Student: The target is a bacterial acyl carrier protein: MVFEKIKGIVAEQLGIDDLDTIKKESSLINDLEADSLDAVEIIMAIEDEFGVEIPDEDAEKFKSIGDIVSYVEENK

The starting design is a nanobody: QVQLVESGGGLVQAGGSLRLSCAASGSISGIVKMGWYRQAPGKQRELVATIRSDGYIEYADSVKGRFTISRDNAKNTVYLQMNSLKPEDTAVYYCRHLLEQYGRRRNYWGQGTQVTVSS

Computed backbone of the complex, before any changes:
């Protein structure tokens, strides 16, 4: 549920057609060719989707999409 | 529907310069960003430089001060001026356009152009 919604947000923002390339282990920058502003925009879209706040200092620590999923699950 | 045509790669001696061009043809609208990525043998593809439609530019730390990205919106072309080239800049360079078309974002990638920097 959370992962599938986050996957959809990431795919939409980065223009990814093959959703199977997006895994919990994926890094936005290293694996999915996001730039730093892409990462910020994705975090903001996730905040809006789930009604959560993700401070910049917490967002900077995320290494993978799975980290984002875990954060959202714990704070929604 | 959109085709990217890259040019400007080649063999150059360390300290030299190259200018890469990437012209987009077809029905071009909704540009979100354009940019350059590179992939050296045995490495993942990495960002080199991007320019967004609002003019925001990002460079990889390894190329700051040496490479300059620019665009010509009238020609739908993005450029990468590469100065002070080093052997570690040797890679295949890929042009990328991210467009928003018909309510969806779509990536277009060039075929890649080889840049080889000899010592």
């Amino acid at each position: 549920m959370v992962f599938e919604k986050i996957k959809g947000i990431v795919a939409e923002q980065l223009g990814i057609d093959d959703l199977d390339t997006i895994k919990k282990e994926s890094s936005l920058i290293n694996d999915l060719e996001a730039d730093s502003l892409d990462a910020v925009e994705i975090i903001m879209a996730i905040e809006d989707e789930f009604g959560v706040e993700i401070p910049d200092e917490d967002a900077e620590k995320f290494k993978s999409i799975g980290d984002i999923v875990s954060y959202v699950e714990e704070n929604k | 529907q959109v085709q990217l045509v890259e040019s400007g790669g080649g063999l150059v001696q360390a300290g030299g310069s190259l200018r890469l061009s990437c012209a987009a043809s077809g029905s071009i609208s909704g540009i979100v960003k354009m940019g350059w990525y590179r992939q050296a043998p045995g490495k993942q593809r990495e960002l080199v430089a991007t320019i967004r439609s609002d003019g925001y530019i990002e460079y990889a730390d390894s190329v700051k001060g040496r490479f300059t990205i620019s665009r010509d919106n009238a020609k739908n072309t993005v450029y990468l001026q590469m100065n002070s080239l080093k052997p570690e800049d040797t890679a295949v360079y890929y042009c990328r356009h991210l467009l928003e078309q018909y309510g969806r974002r779509r990536n277009y990638w060039g075929q890649g152009t080889q840049v080889t920097v000899s010592s």

How does it sit?

Tutor: All structures and effects here are predicted, and none is measured. Numbering runs sequentially along each chain. The nanobody's K33 and R52 form salt bridges with an acidic patch around the target's D35 and D38, while its T50 and E58 hydrogen-bond to D35 and S36 respectively. Its CDR3 follows the target from Q13 to D17, and framework residues Y37 and W109 rest against the target's E33.

Student: Take the nanobody mutation R96->G, in CDR3. Is predicted binding up, down or flat?

Tutor: Down, by a lot. R96 hydrogen-bonds to the target backbone at L14 and E33, and the mutant has no reliable placement. Glycine probably removes a link between those two stretches, so we keep R96.

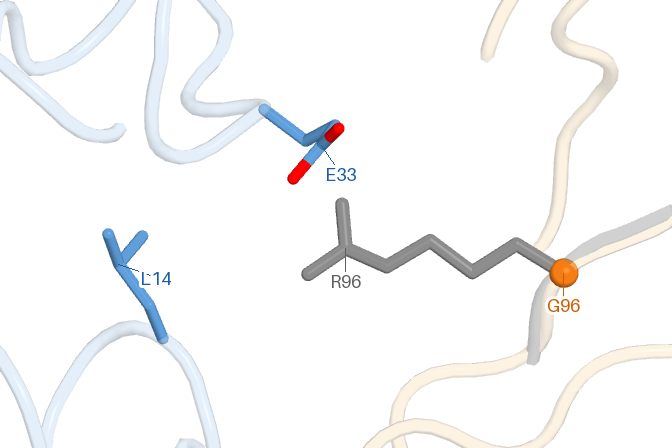
R96->G overlaid on the earlier pose near target L14 and E33, with the old side chain gray, the new residue orange and the target blue. Here and below, any dashes link polar atoms that lie close in one sampled model; the discussion ignores those that don't recur across predictions.

Student: Would N107->W, also in CDR3, make a stronger or weaker candidate?

Tutor: Much weaker, the prediction suggests. N107 hydrogen-bonds to the backbone of the target's L14 and G15. With tryptophan the docking is uncertain, perhaps because the ring cannot fit where a small amide does.

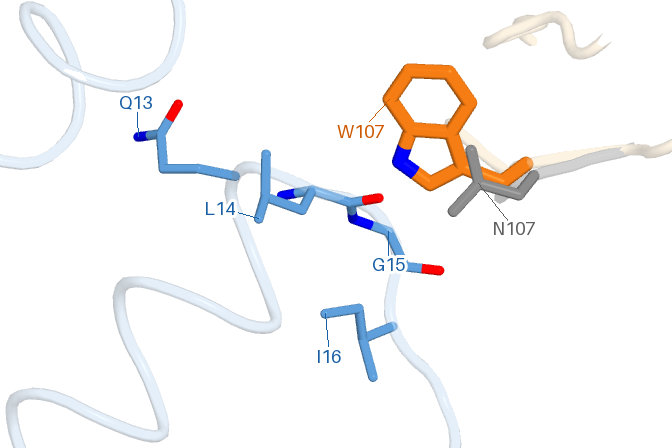
N107->W overlaid on the earlier pose, with target Q13 through I16.

Student: Which way does predicted affinity move with L98->M?

Tutor: Upward. This CDR3 leucine only grazes the target's Q13, L14 and G15, whereas methionine settles against L14, plausibly because its flexible chain reaches further. The gain comes despite R96 losing its bond to L14 and R105 its snug contact with Q13. This becomes the best design so far, and we build on it.

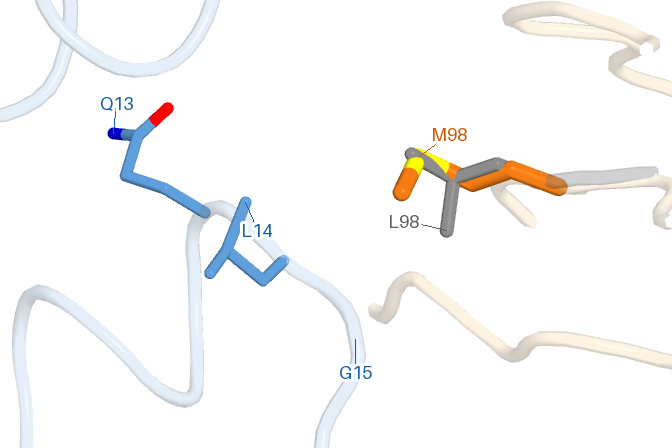
L98->M beside target Q13, L14 and G15.

Student: Would R52->Y, in CDR2, disrupt binding?

Tutor: Yes, severely, as modelled. R52 pairs with the target's D35 and D38 and leans on L37. The tyrosine mutant has no trustworthy pose; its large ring may suit that space poorly.

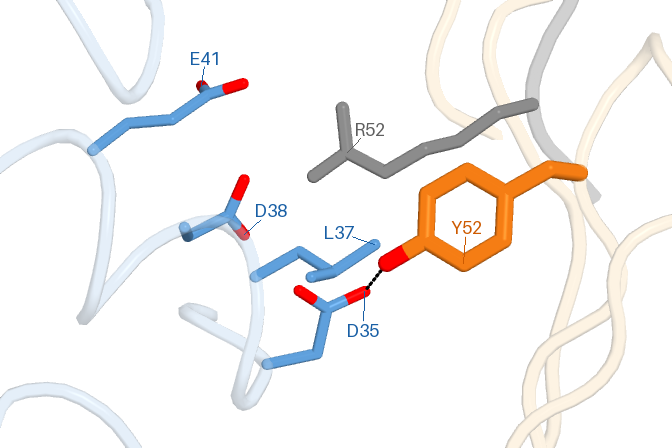
R52->Y with target D35, L37, D38 and E41.

Student: Up, down or flat for N107->F?

Tutor: Predicted binding is far down, with no dependable docking. Phenylalanine's side chain cannot replace the hydrogen bonds to L14 and G15. Together with tryptophan, it suggests that this backbone wants a compact polar partner.

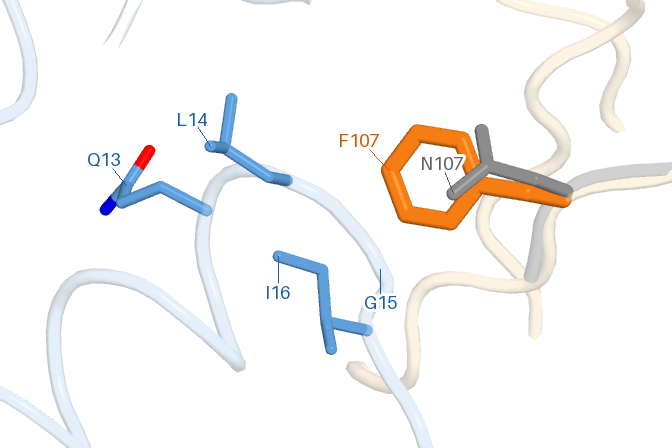
N107->F overlaid on the earlier pose, with target Q13 through I16.

Student: Is the CDR3 mutant R104->P a stronger or weaker candidate?

Tutor: Far weaker, by prediction. R104 makes a salt bridge with the target's D17, and the mutant cannot be placed with confidence. Proline removes the charge and may also distort the loop.

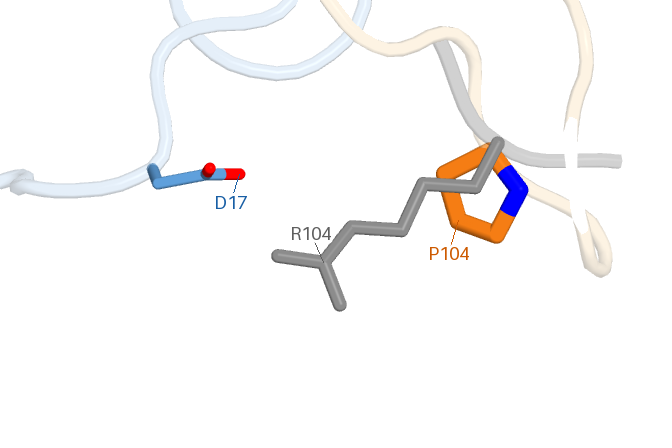
R104->P overlaid on the earlier pose near target D17.

Student: Where does affinity go with T50->D, in CDR2?

Tutor: Steeply downward in the model. T50 hydrogen-bonds to the target's D35, and with aspartate no convincing complex emerges. A likely cause is that two negative groups would face each other.

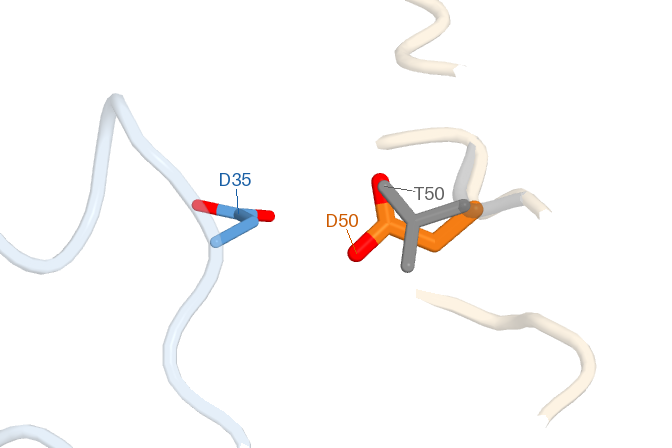
T50->D overlaid on the earlier pose near target D35.

Student: Would R104->L disrupt binding?

Tutor: Yes, a large loss is predicted. The bridge to D17 disappears, and leucine finds no lasting contact with the target. Since leucine lacks proline's backbone constraint, the missing charge looks like the shared problem.

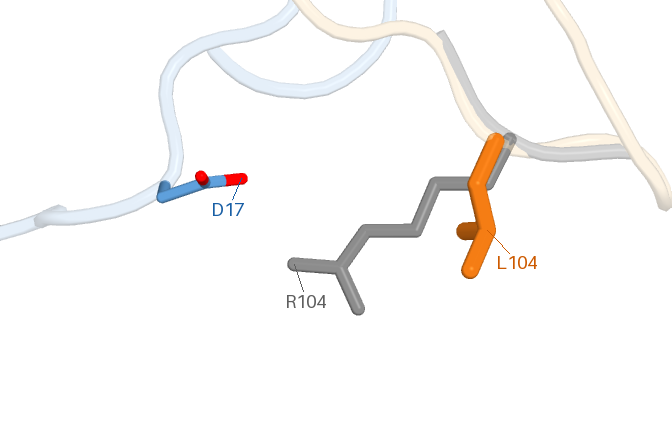
R104->L near target D17.

Student: And R105->M, next door: up, down or flat?

Tutor: Well down, in the prediction. R105 hydrogen-bonds to the backbone of the target's Q13, and the mutant's position is unresolved. Methionine is long too, but its side chain has no hydrogen-bond donor, which may be why.

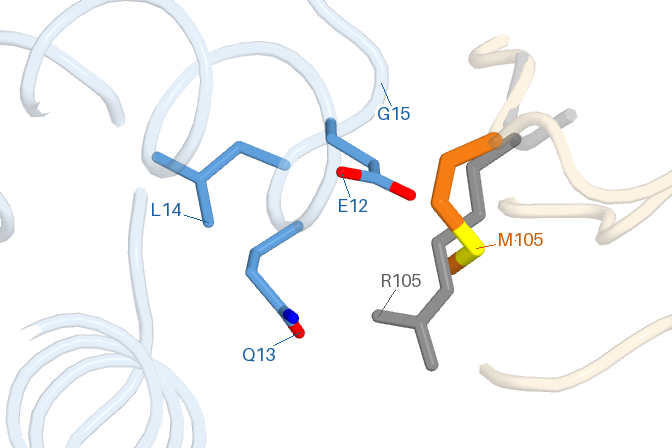
R105->M overlaid on the earlier pose, with target E12 through G15.

Student: Would R52->L be stronger or weaker?

Tutor: It is expected to be much weaker, with no credible pose. Leucine could in principle lie against L37, as arginine does, but it offers nothing polar to D35 or D38.

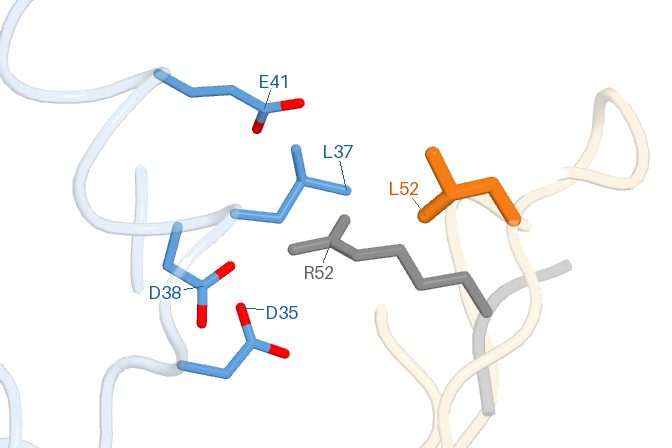
R52->L with target D35, L37, D38 and E41.

Student: Which direction does E58->Y, in CDR2, take the affinity?

Tutor: Sharply downward, as computed. E58 sits uncomfortably near the like-charged D35, yet it fits against D35 and S36 and hydrogen-bonds to both the side chain and backbone of S36. Tyrosine leaves the docking in doubt, so those bonds may matter more than the repulsion.

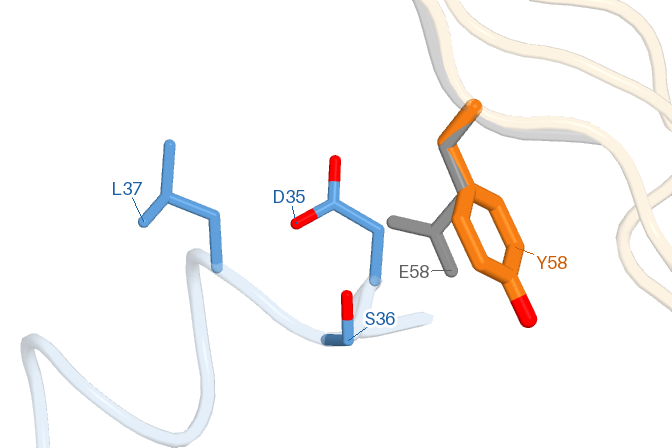
E58->Y overlaid on the earlier pose, with target D35, S36 and L37.

Student: Does R52->K disrupt binding?

Tutor: Yes, heavily, according to the model. Lysine keeps the positive charge, yet no reliable arrangement replaces arginine's contacts with D35, D38 and L37. Charge alone is apparently not enough here.

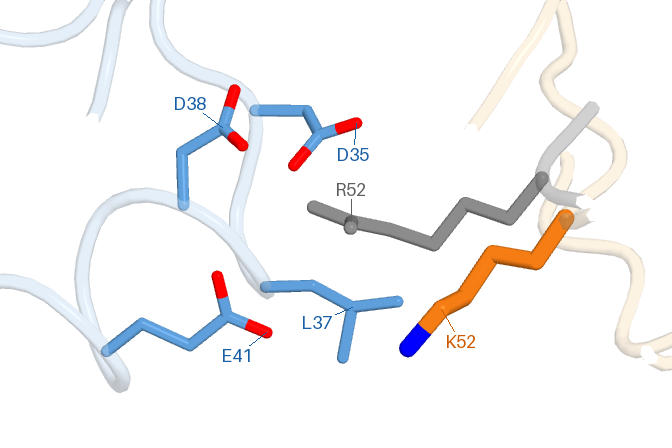
R52->K with target D35, L37, D38 and E41.

Student: Up, down or flat with R52->H?

Tutor: Predicted binding is up. Histidine trades the salt bridges for a hydrogen bond to D35 and stays against L37. Elsewhere, the nanobody's Q44 gains a bond to the target's N30 backbone, and R105 regains its close fit with Q13. Arginine and histidine both have a flat, nitrogen-bearing group that tyrosine, leucine and lysine lack, which may be what this site accepts. H52 joins M98 in the best design so far.

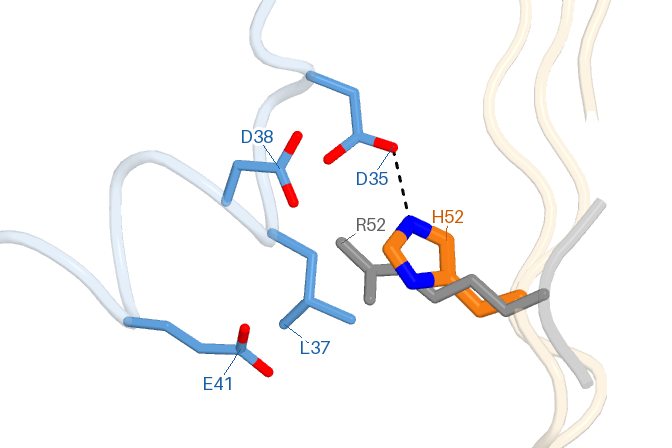
R52->H with target D35, L37, D38 and E41.

Student: Is R105->N a stronger or weaker candidate?

Tutor: Weaker, the prediction says. Asparagine keeps a bond to the Q13 backbone and adds one to the E12 backbone, but no longer nestles against Q13. The extra bond seems not to repay the loss of arginine's reach and charge.

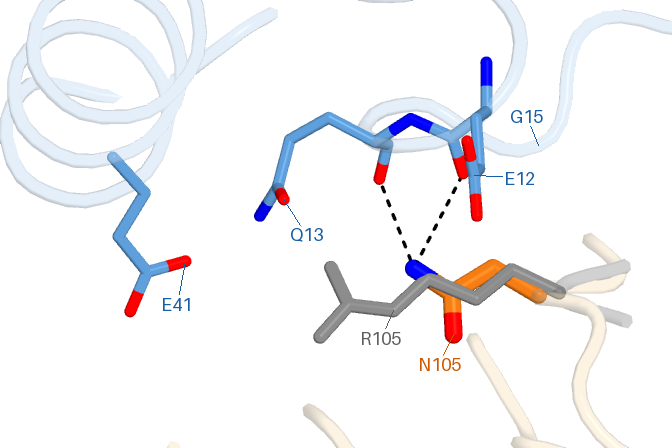
R105->N with target E12, Q13, G15 and E41.

Student: How does affinity move with E58->D?

Tutor: Upward, as modelled. Aspartate keeps glutamate's contacts, including the bonds to S36 and the nearby like charge of D35, while the nanobody's T50 now also presses against D35. The shorter acid may let CDR2 sit closer, though the contacts explain little. D58 is carried into the best design so far.

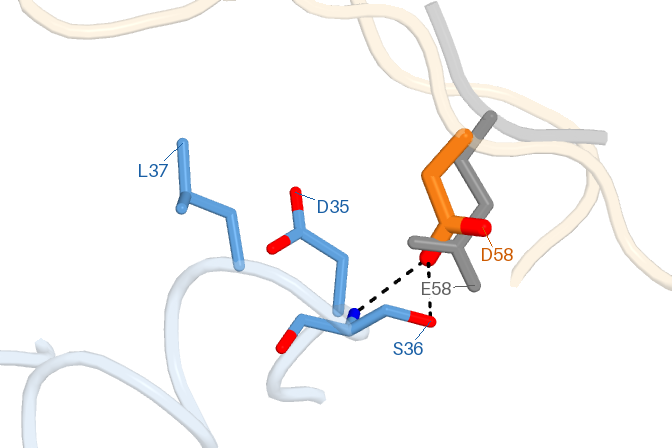
E58->D with target D35, S36 and L37.

Student: Would R105->F disrupt binding?

Tutor: Yes, predicted binding suffers greatly. Arginine both touches Q13 and bonds to its backbone, and the ring can probably supply only the touch. The mutant has no well-defined pose.

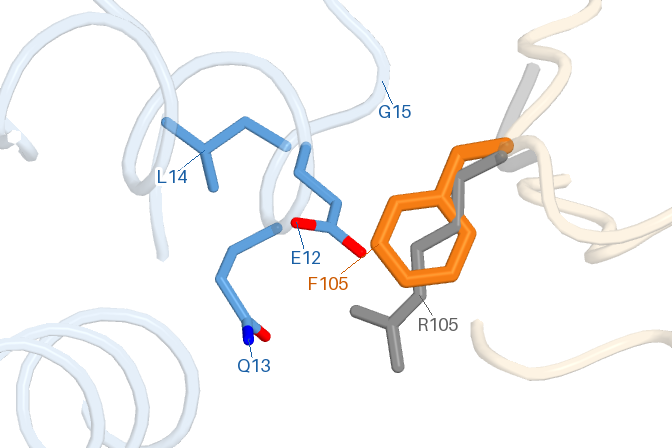
R105->F overlaid on the earlier pose, with target E12 through G15.

Student: Now that H52 and D58 are present, is R104->L up, down or flat?

Tutor: Far down again in the prediction, this time with the whole docking uncertain. The changes in CDR2 do not appear to make the bridge to D17 dispensable.

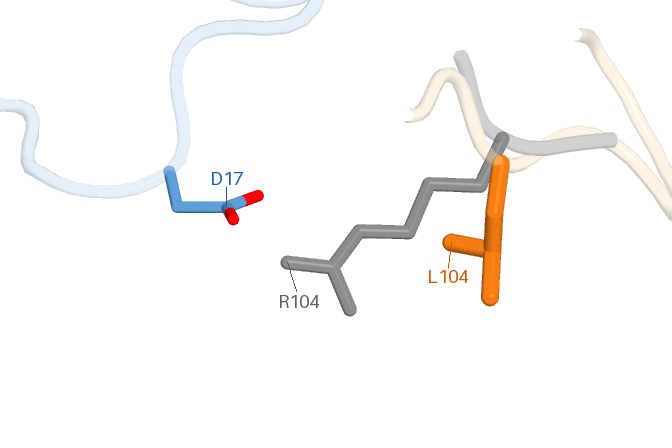
R104->L overlaid on the earlier pose near target D17.

Student: And T50->D on this background: stronger or weaker?

Tutor: Much weaker, as computed, and without a reliable pose. Threonine now lies against D35 as well as bonding to it. Aspartate would presumably crowd another negative charge beside that residue and the nanobody's own D58.

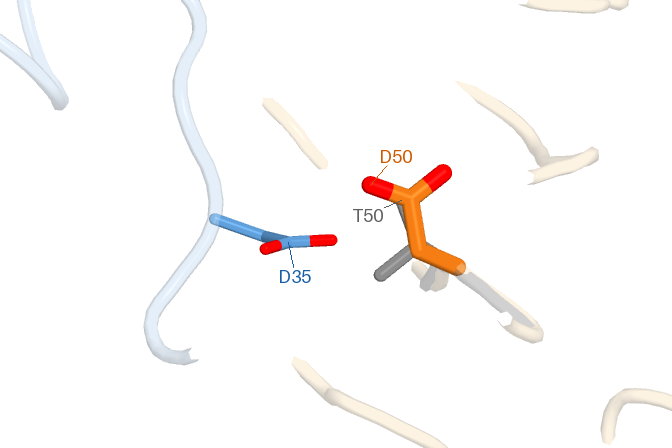
T50->D overlaid on the earlier pose near target D35.

Student: Which way does R105->Q move the affinity?

Tutor: A long way downward, by prediction. Glutamine could donate a bond to Q13 as arginine does, yet its mutant finds no convincing placement. The contacts don't explain why it fares worse than asparagine, but every replacement here gives up the positive charge.

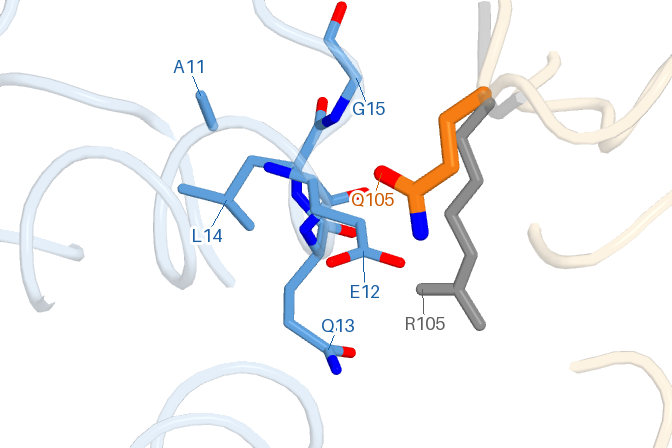
R105->Q overlaid on the earlier pose, with target A11 through G15.

Student: Which design is best overall?

Tutor: The one with L98->M, R52->H and E58->D: QVQLVESGGGLVQAGGSLRLSCAASGSISGIVKMGWYRQAPGKQRELVATIHSDGYIDYADSVKGRFTISRDNAKNTVYLQMNSLKPEDTAVYYCRHMLEQYGRRRNYWGQGTQVTVSS

Its predicted binding is far better than the starting design's, and its modelled interface is confident, including a salt bridge from the nanobody's R45 to the target's E33.

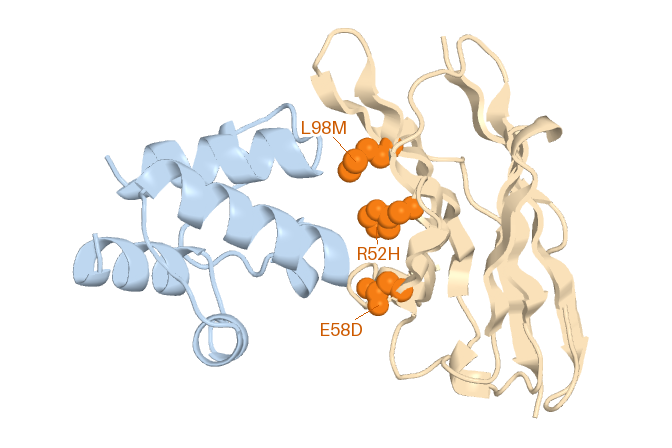
The final complex, with the target pale blue, the binder pale orange and the changed side chains as orange spheres.

Student: So what does this target want from a binder?

Tutor: Around the target's D35 to D38, the predictions favor a neutral hydrogen-bond donor at binder position 50, histidine ahead of arginine at 52, and a short acid at 58 to hold S36. K33 supplies salt bridges there, though no mutant tests it.

Along the target's Q13 to D17, they favor methionine at binder position 98 against L14, asparagine at 107 for backbone bonds, and arginines at 104 and 105 for D17 and Q13. R96 should stay too, bonded to the E33 backbone.

They argue against removing those CDR3 arginines, placing an acid at 50, using lysine or leucine at 52, or putting large aromatic rings at 52, 58, 105 or 107.